Recognition of a HEPN domain protein by a helical minibinder

The binder covers the N-terminal stretch of its target, where a helix offers hydrophobic side chains flanked by charged ones. The target is an MAE-28990/MAE-18760-like HEPN domain-containing protein from Enterobacterales. All structures and binding outcomes here are computed predictions, and none comes from an assay.

Target sequence: MVSWKQLIESLDKHLDHEDIDEMRLLIYGSTERRINSLKREFDNLNTGSFDNEKYDVDIDGYKDHLIDLMVNANNIKSLADELSIMALFKSVELKISRVIDNKFKDNGKRTFYGKLKFISGDDDVDKLDGYIAYNELRLINNALKHEGMVSKELATAYPLWIEGEKLEHLDTTYARLLPHVKYFVSETVSKIYYLSA

Starting binder, 82 residues: MLDFLDDDELMAIIQALLEHFQREHGSDPDLPELMSQEFENLDELIEAVERWLARQPGRNDEDIDDMREAIRKLTDYPRRRR

Predicted structure:
């Protein structure tokens, strides 16, 4: 039996990431098409399919330009991956903060960690269900904001990451973390509702 | 648990909750008309419930307050997932 209160809770438990996913799809599609077109043109210059007399001059310089354009397209994709991680992290903080503030008006906590500690009571914050995925996301986000390199804290807590290496494969990381971060949001909101009842 | 509620699921839930409300609180003259309508999409149903709620301003009913909150949250619920 569903109640209005249960519907409200279900709506609050849902982390919305659709705008982020749409941004990723649009950028990946555009950059992939651009890179493929540039690769075909580059390959035509290598096979002699291209008429050198038409262009008359510096084939090696033109190849270098094509490479630069492909590098630029890849840089845009990499930026989109970084922004996706940061946007996901921000979405988690905003969702949970809003639910805590709505259910515990005047709770007095100014920071997100303070709000998580508030709902954890005597337990450590890391006892929240799904915290391990959220914390990996948090540490990746912090590393992106500073130097874009794997921090000691990230590598120590999550041995998949090697301290001092560049943060790479963030498209794969986003996909891996997303369902577990959604679980963290859902379970944390459930706890907030339980505590406020 | 982690399930997304699509528009059809939301419409079914809202209609079931309105039926339950009517059974518990007796007939409101406008509520049977609302419940007999066929809605093409969730937005039409939400707007109809909002209009009905607008005519309930003096009620201190917990179910009416919960209904108002649910409708408010549904306005923000992602419609772009279709």
């Amino acid at each position: 039996m569903v109640s209005w209160k249960q519907l409200i809770e279900s709506l609050d438990k849902h982390l919305d990431h659709e705008d982020i996913d749409e941004m990723r799809l649009l950028i990946y599609g555009s950059t992939e098409r651009r890179i493929n077109s540039l690769k075909r043109e580059f390959d035509n210059l290598n096979t002699g399919s291209f008429d050198n007399e038409k262009y008359d001059v510096d084939i090696d310089g033109y190849k270098d330009h094509l490479i630069d354009l492909m590098v630029n397209a890849n840089n845009i994709k990499s930026l989109a991956d970084e922004l996706s991680i940061m946007a996901l992290f921000k979405s988690v903080e905003l969702k949970i903060s809003r639910v805590i503030d709505n259910k515990f008006k005047d709770n007095g906590k100014r920071t997100f960690y303070g709000k998580l500690k508030f709902i954890s009571g005597d337990d450590d914050v890391d006892k929240l269900d799904g915290y391990i995925a959220y914390n990996e996301l948090r540490l990746i986000n912090n590393a992106l904001k500073h130097e874009g390199m794997v921090s000691k804290e990230l590598a120590t807590a999550y041995p998949l990451w090697i301290e001092g290496e560049k943060l790479e494969h963030l498209d794969t990381t986003y996909a891996r973390l997303l369902p577990h971060v959604k679980y963290f949001v859902s379970e944390t909101v459930s706890k907030i509702y339980y505590l406020s009842a | 648990m982690l399930d997304f509620l699509d528009d059809d699921e939301l419409m079914a839930i809202i209609q079931a909750l309105l039926e339950h409300f009517q059974r518990e609180h007796g007939s409101d003259p406008d509520l049977p008309e609302l419940m007999s309508q066929e809605f093409e999409n969730l937005d039409e149903l939400i707007e109809a419930v909002e209009r009905w709620l607008a005519r309930q301003p003096g009620r201190n009913d917990e179910d009416i307050d919960d209904m108002r909150e649910a409708i408010r949250k549904l306005t923000d619920y992602p419609r772009r997932r279709r």

Residues belong to the binder unless marked as the target's. Initially, binder helix 1 lies against target S3, W4 and L7, while helix 4 runs from target W4 and K5 to D16 and E18. Each step makes swaps in the parent sequence, the best design up to that point.

1. L2I+L17N changes L2, in the N-terminal loop, which grazes target P179, K182 and Y183, and L17, in helix 1, which packs on target S3, W4 and L7. The variant is predicted to bind about as tightly as the parent, which is kept. I2 finds no steady partner, while N17 hydrogen-bonds to the backbone of target V2 and W4. These bonds may offset lost hydrophobic packing on target L7.

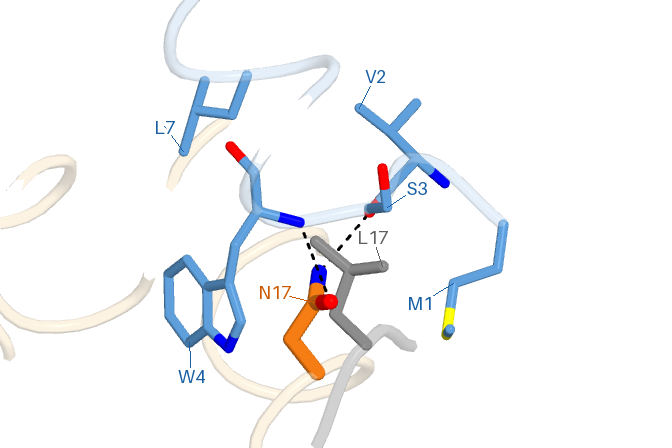
L17N beside target V2, S3, W4 and L7, with the old side chain gray, the new one orange and target residues blue. Only one of the repeated predictions is pictured each time, with dashes for its possible hydrogen bonds; the text counts only contacts that most of the models share.

2. L18F+L74Y puts aromatic rings in place of leucines touching target W4 (from helix 1) and L11 (from helix 4). Predicted binding is severely impaired, and the parent stays. No reliable bound arrangement emerges. Either ring might crowd the interface or disturb the binder's own core.

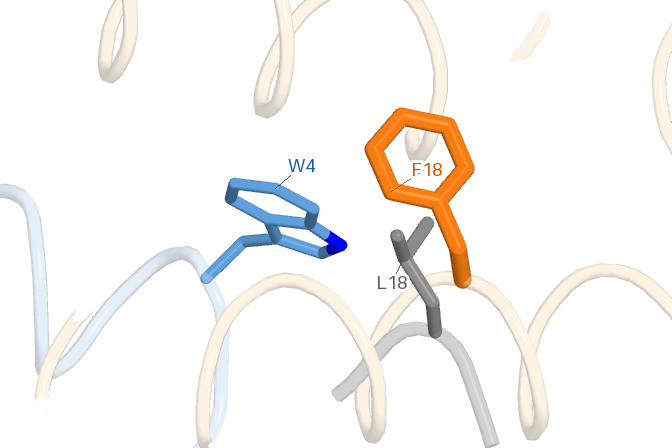
L18F beside target W4.

3. L2E+L17A+R80Q+R81T alters L2 again, shortens L17 beside target W4, and removes two helix 4 arginines: R80 brushes target E18, and R81 forms salt bridges with target D16 and E18. Computed affinity decreases, so the swaps are dropped. A17 retains only target W4, and the other new residues make no lasting contact. Reduced packing and lost charge pairing are both plausible causes.

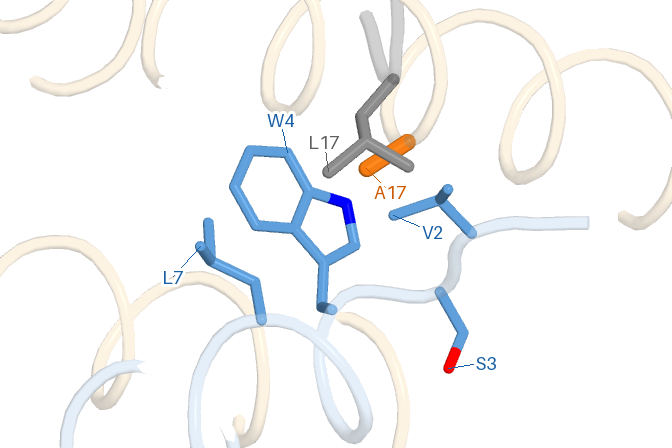
L17A beside target V2, S3, W4 and L7.

4. D8E+P78L changes D8, a helix 1 residue with no steady target contact, and P78, which rests on target H14 and D16 from helix 4. Engineered into the parent, the pair tightens predicted binding, and this becomes the parent sequence. Neither new residue holds the target, but R80 now forms a salt bridge with target D16. Removing proline may regularize the helix and position that arginine, although D8E could also contribute.

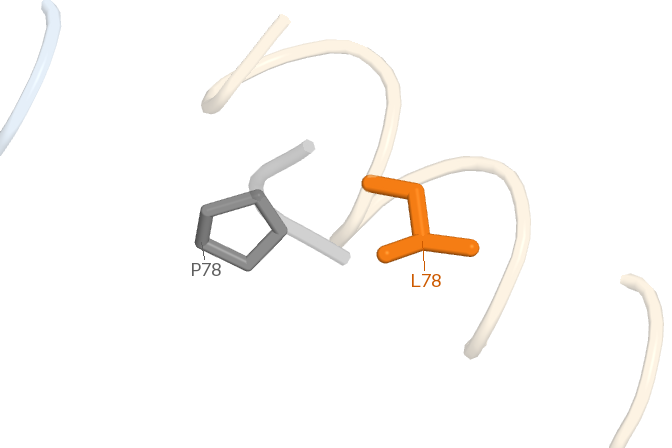
P78L, with the old binder laid onto the new pose and no target residue near enough to draw.

5. A70F+Y77L alters two helix 4 residues: A70, nestled against target W4, L7 and I8, and Y77, lying on target L11 and H14. In modelled binding, the variant is far weaker and is discarded. It cannot be placed confidently on the target. Phenylalanine may not fit where alanine sits, and leucine lacks the flat face of tyrosine.

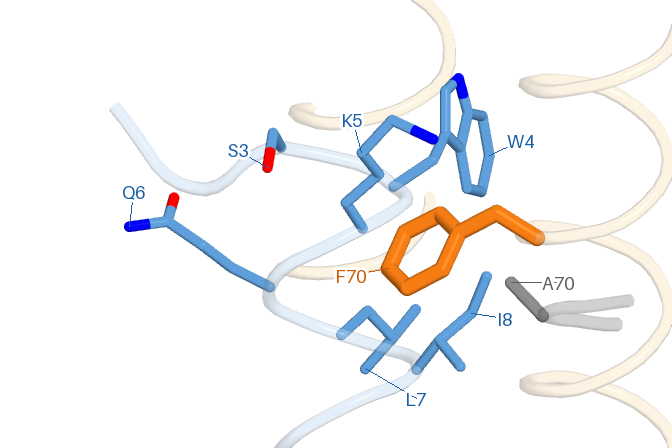
A70F near target W4, L7 and I8, with the variant laid onto the earlier design's pose.

6. L2I+F4L+L17N+S36A changes L2, now against target S10, and L17, against target S3 and W4, plus loop residue F4 and helix 2 residue S36, neither in steady contact. The variant is predicted to bind more tightly and becomes the parent. I2 packs on target S10, L11 and H14, with a hydrogen bond from its backbone to that serine. N17 again bonds to the backbone of target V2 and W4, and I14 and I71 close on that tryptophan. Since L2I+L17N was neutral in step 1, the gain probably depends on the accompanying or inherited swaps.

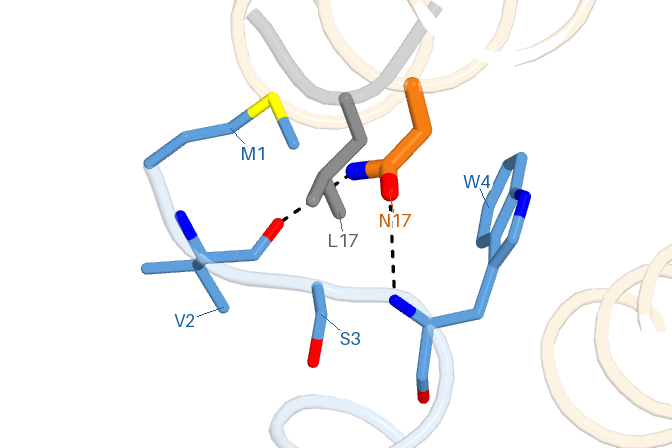
L17N beside target M1, V2, S3 and W4.

7. P32T+Y77F replaces a helix 2 proline that makes no steady contact and removes the hydroxyl from Y77, which covers target L11 and H14. Predicted binding is preserved, and the parent is unchanged. F77 covers the same residues, suggesting that the ring matters more than its hydroxyl.

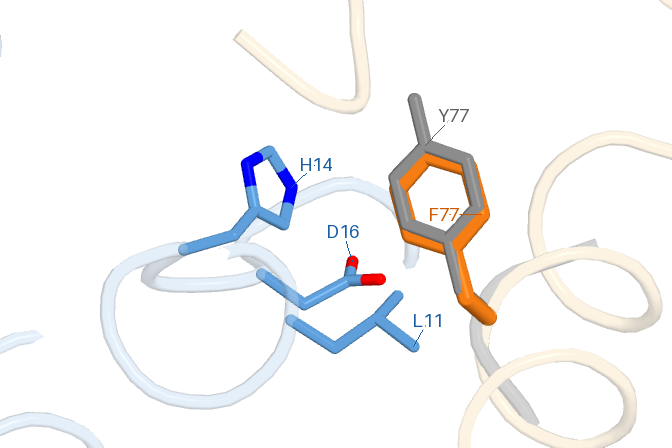
Y77F beside target L11, H14 and D16.

8. I14V+L18Q+E62R+Y77H changes I14, which packs on target W4; L18, at the edge of that ring; E62, salt-bridged to target K5; and Y77, over target L11 and H14. Computed affinity falls sharply, and the variant is rejected. No dependable complex is found. Arginine could repel target K5, and the other swaps reduce hydrophobic surface, but their effects cannot be separated.

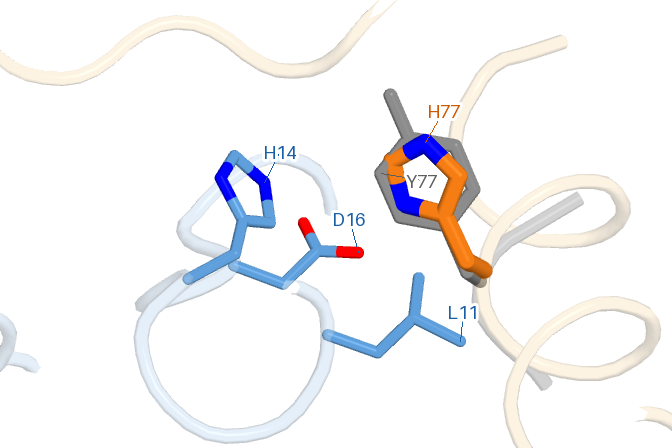
Y77H beside target L11, H14 and D16.

9. D63E+I71V+L74E+R80E lies wholly in helix 4. D63 skims target W4, I71 packs on it, L74 skims target L11, and R80 pairs with target D16 and D19. Introduced into the parent, these swaps greatly loosen predicted binding and are not kept. The model settles on no clear pose. E80 would face like charges and E74 would bring charge to a hydrophobic site, both likely liabilities.

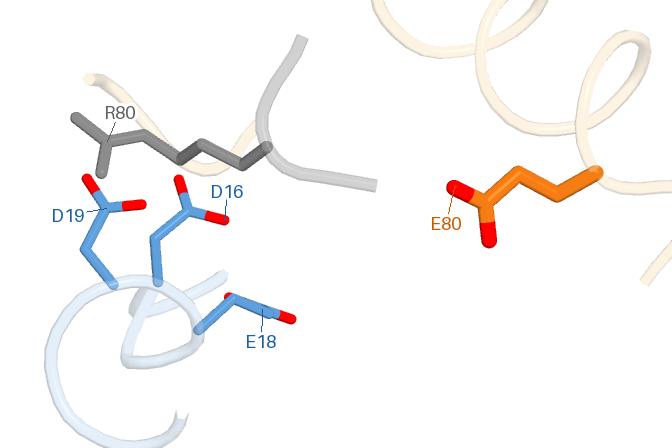
R80E near target D16, E18 and D19, with the variant laid onto the earlier design's pose.

10. I2M+L18I+A70L+Y77S changes I2, on target S10, L11 and H14; L18, near target W4; A70, on target W4 and I8; and Y77, on target L11 and H14. As for binding, the variant is predicted to be badly impaired, so the parent stands. Its placement is uncertain. Losing the ring at 77 while adding bulk at 70 may spoil the fit of helix 4.

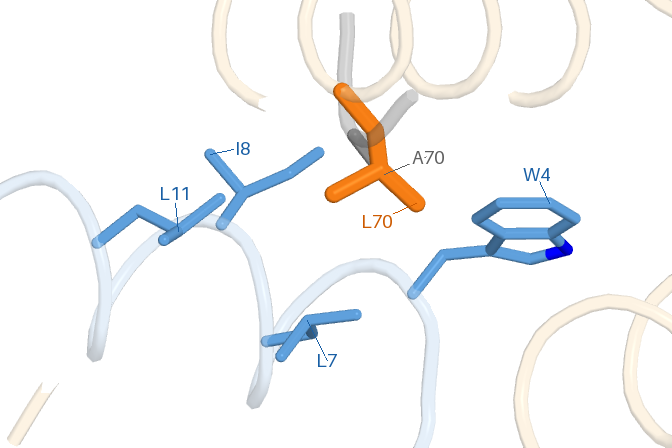
A70L beside target W4, L7, I8 and L11.

11. D66E+A70E+Y77L+R79I changes D66, salt-bridged to target K5; A70, on target W4 and I8; Y77, on target L11 and H14; and R79, barely reaching target D19. The variant is expected to bind much less tightly and is set aside. The binder shifts: E70 hydrogen-bonds to target W4, but E66 leaves target K5, and both L77 and I2 lose target H14. One new hydrogen bond apparently cannot repay the disruption.

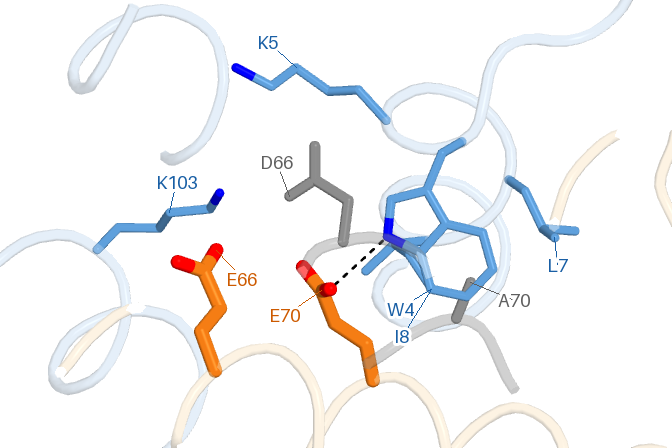
A70E and D66E beside target W4, K5, L7, I8 and K103.

12. E62Q+M67W neutralizes a salt-bridge partner of target K5 and enlarges the helix 4 methionine touching target W4. Modelled binding is strongly impaired, and the parent is retained. W67 still touches target W4, but Q62 lets go of target K5 and D66 no longer packs on it. The missing charge, the bulky indole or both may unseat this end of the helix.

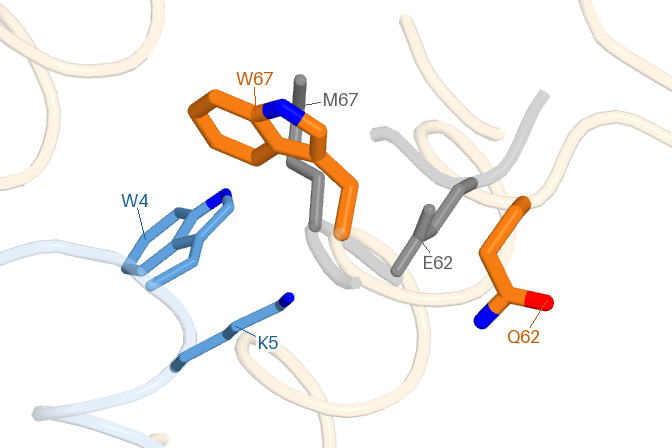
M67W and E62Q beside target W4 and K5.

13. N17E+E69D replaces the asparagine bonded to the target backbone and shortens E69, which packs on target I8 near the like charge of target D12. Predicted affinity drops steeply, and neither swap is kept. E17 touches target W4 without the hydrogen bonds, and D69 loses target I8. Unlike an amide, a carboxylate cannot donate a hydrogen bond, which may explain part of the loss.

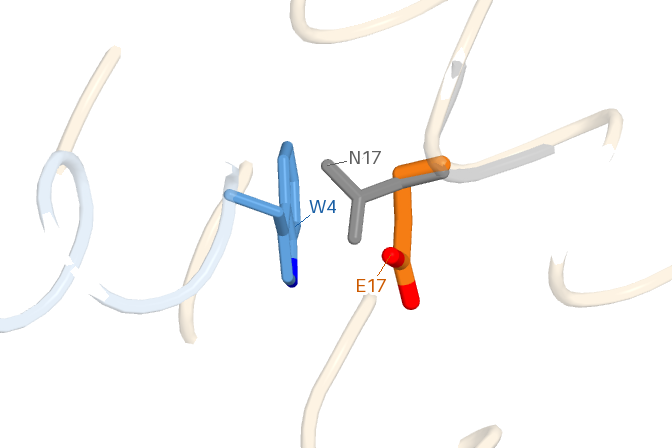
N17E beside target W4, with the old binder laid onto the new pose.

14. A70L+R79N enlarges the alanine on target W4 and I8 and replaces an arginine in faint contact with target D19. Built into the parent, the pair loosens predicted binding and is dropped. N79 has no steady partner. L70 additionally reaches target L7, and L18 gains target W4, but I71 loses it. Leucine may hold the helix slightly away, though R79N could share the blame.

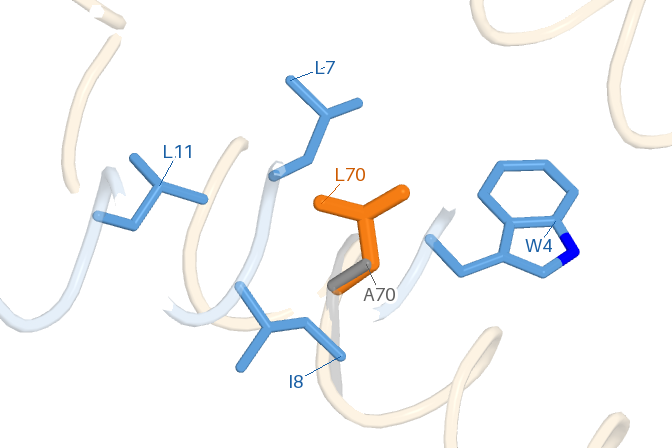
A70L beside target W4, L7, I8 and L11.

15. I14T+N17L+L18M+S27E changes three helix 1 residues around target W4, including the backbone-bonded N17, plus S27, a loop residue without steady contact. In computed binding, the variant is far poorer, and the parent remains. L17 and M18 pack on target W4, but T14 only grazes it and the hydrogen bonds at 17 vanish. Because leucine served at 17 earlier, the polar threonine or the combination may matter more than that reversal.

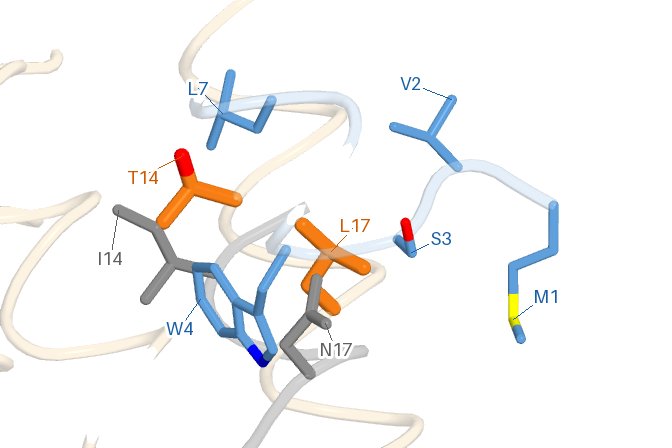
N17L and I14T beside target V2, S3, W4 and L7.

16. I2L+D3N+L18Y+A70S changes I2, on target S10, L11 and H14; its loop neighbor D3, brushing target H14; L18, bordering target W4; and A70, on target W4 and I8. The variant is predicted to bind far less tightly and is not adopted. With no trustworthy pose, contacts cannot explain the result. Serine is small, so crowding at 70 is an unlikely cause, though its polarity might count.

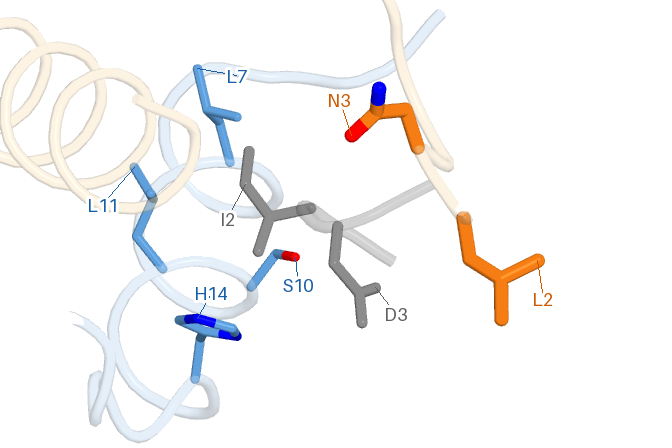
I2L and D3N near target S10, L11 and H14, with the variant laid onto the earlier design's pose.

17. A16I+D66N+E69D+K73Y changes A16, touching target M1 from helix 1; D66, paired with target K5; E69, on target I8; and K73, which packs on target L11 and pairs with target D12. Predicted binding is heavily impaired, leaving the parent in place. No convincing complex results. Removing complementary charges at both 66 and 73 is a reasonable suspect.

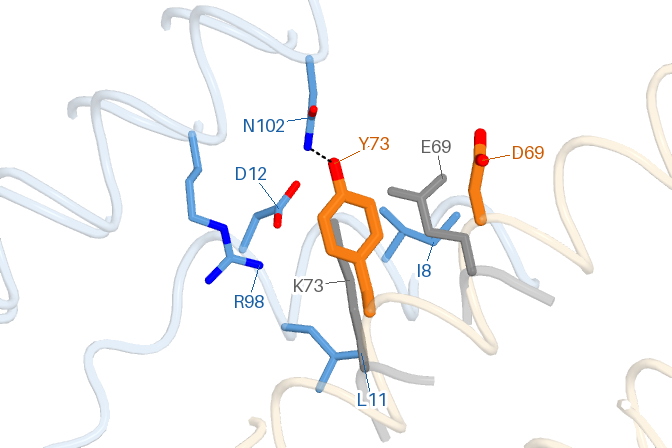
K73Y and E69D beside target I8, L11, D12 and N102.

18. D3E+A16K lengthens the loop aspartate near target H14 and puts lysine in place of the alanine on target M1. Computed affinity roughly matches that of the parent, which is kept. E3 hydrogen-bonds to target H14 and forms a salt bridge with target K182, while K16 still touches target M1. Such peripheral polar contacts may gain little over contact with water.

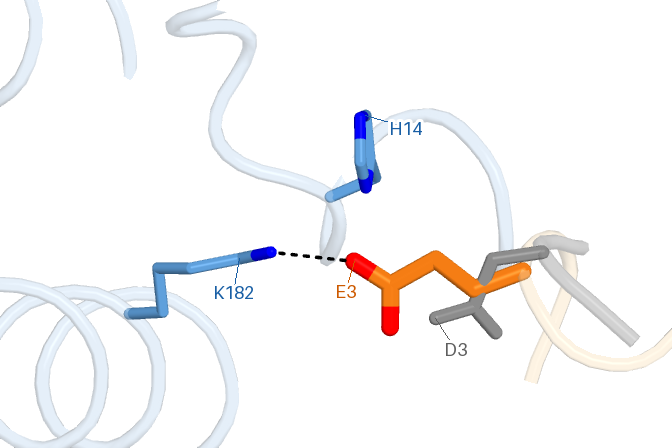
D3E beside target H14 and K182.

The best design overall comes from step 6 and carries L2I+F4L+D8E+L17N+S36A+P78L. It is predicted to bind far better than the start, with a confidently modelled interface.

Final binder: MIDLLDDEELMAIIQANLEHFQREHGSDPDLPELMAQEFENLDELIEAVERWLARQPGRNDEDIDDMREAIRKLTDYLRRRR

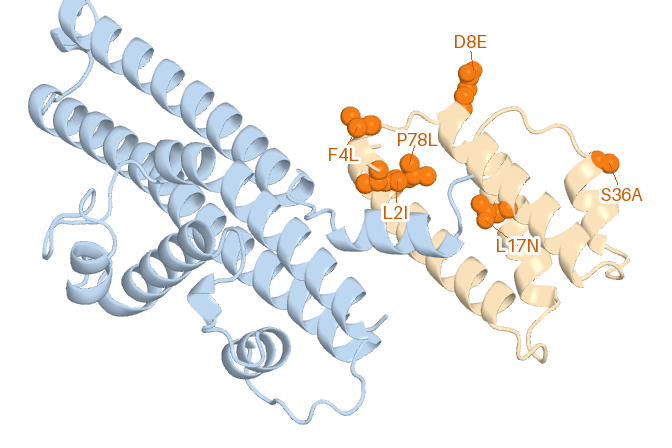
The final complex, with the target pale blue, the binder pale orange and side chains that differ from the start as orange spheres.

The predictions favor a binder that surrounds target W4 with the nonpolar side chains of I14, M67, A70 and I71, while an amide at 17 bonds to the neighboring target backbone. Further along, they favor isoleucine at 2 and a tyrosine or phenylalanine at 77 over target L11 and H14. Complementary charges flank this packing: acids at 62 and 66 for target K5, lysine at 73 for target D12, and arginine at 80 for target D16 and D19, with leucine preferred to proline at nearby 78.

They disfavor reversing or removing those charges, placing an acid at 17, or putting smaller or polar residues at 14 and 77. Every variant replacing L18, A70 or L74 also loses predicted affinity. Since all swaps come in groups, these are inferences about individual positions, and what the predictions favor most consistently is keeping the close fit around target W4 and L11.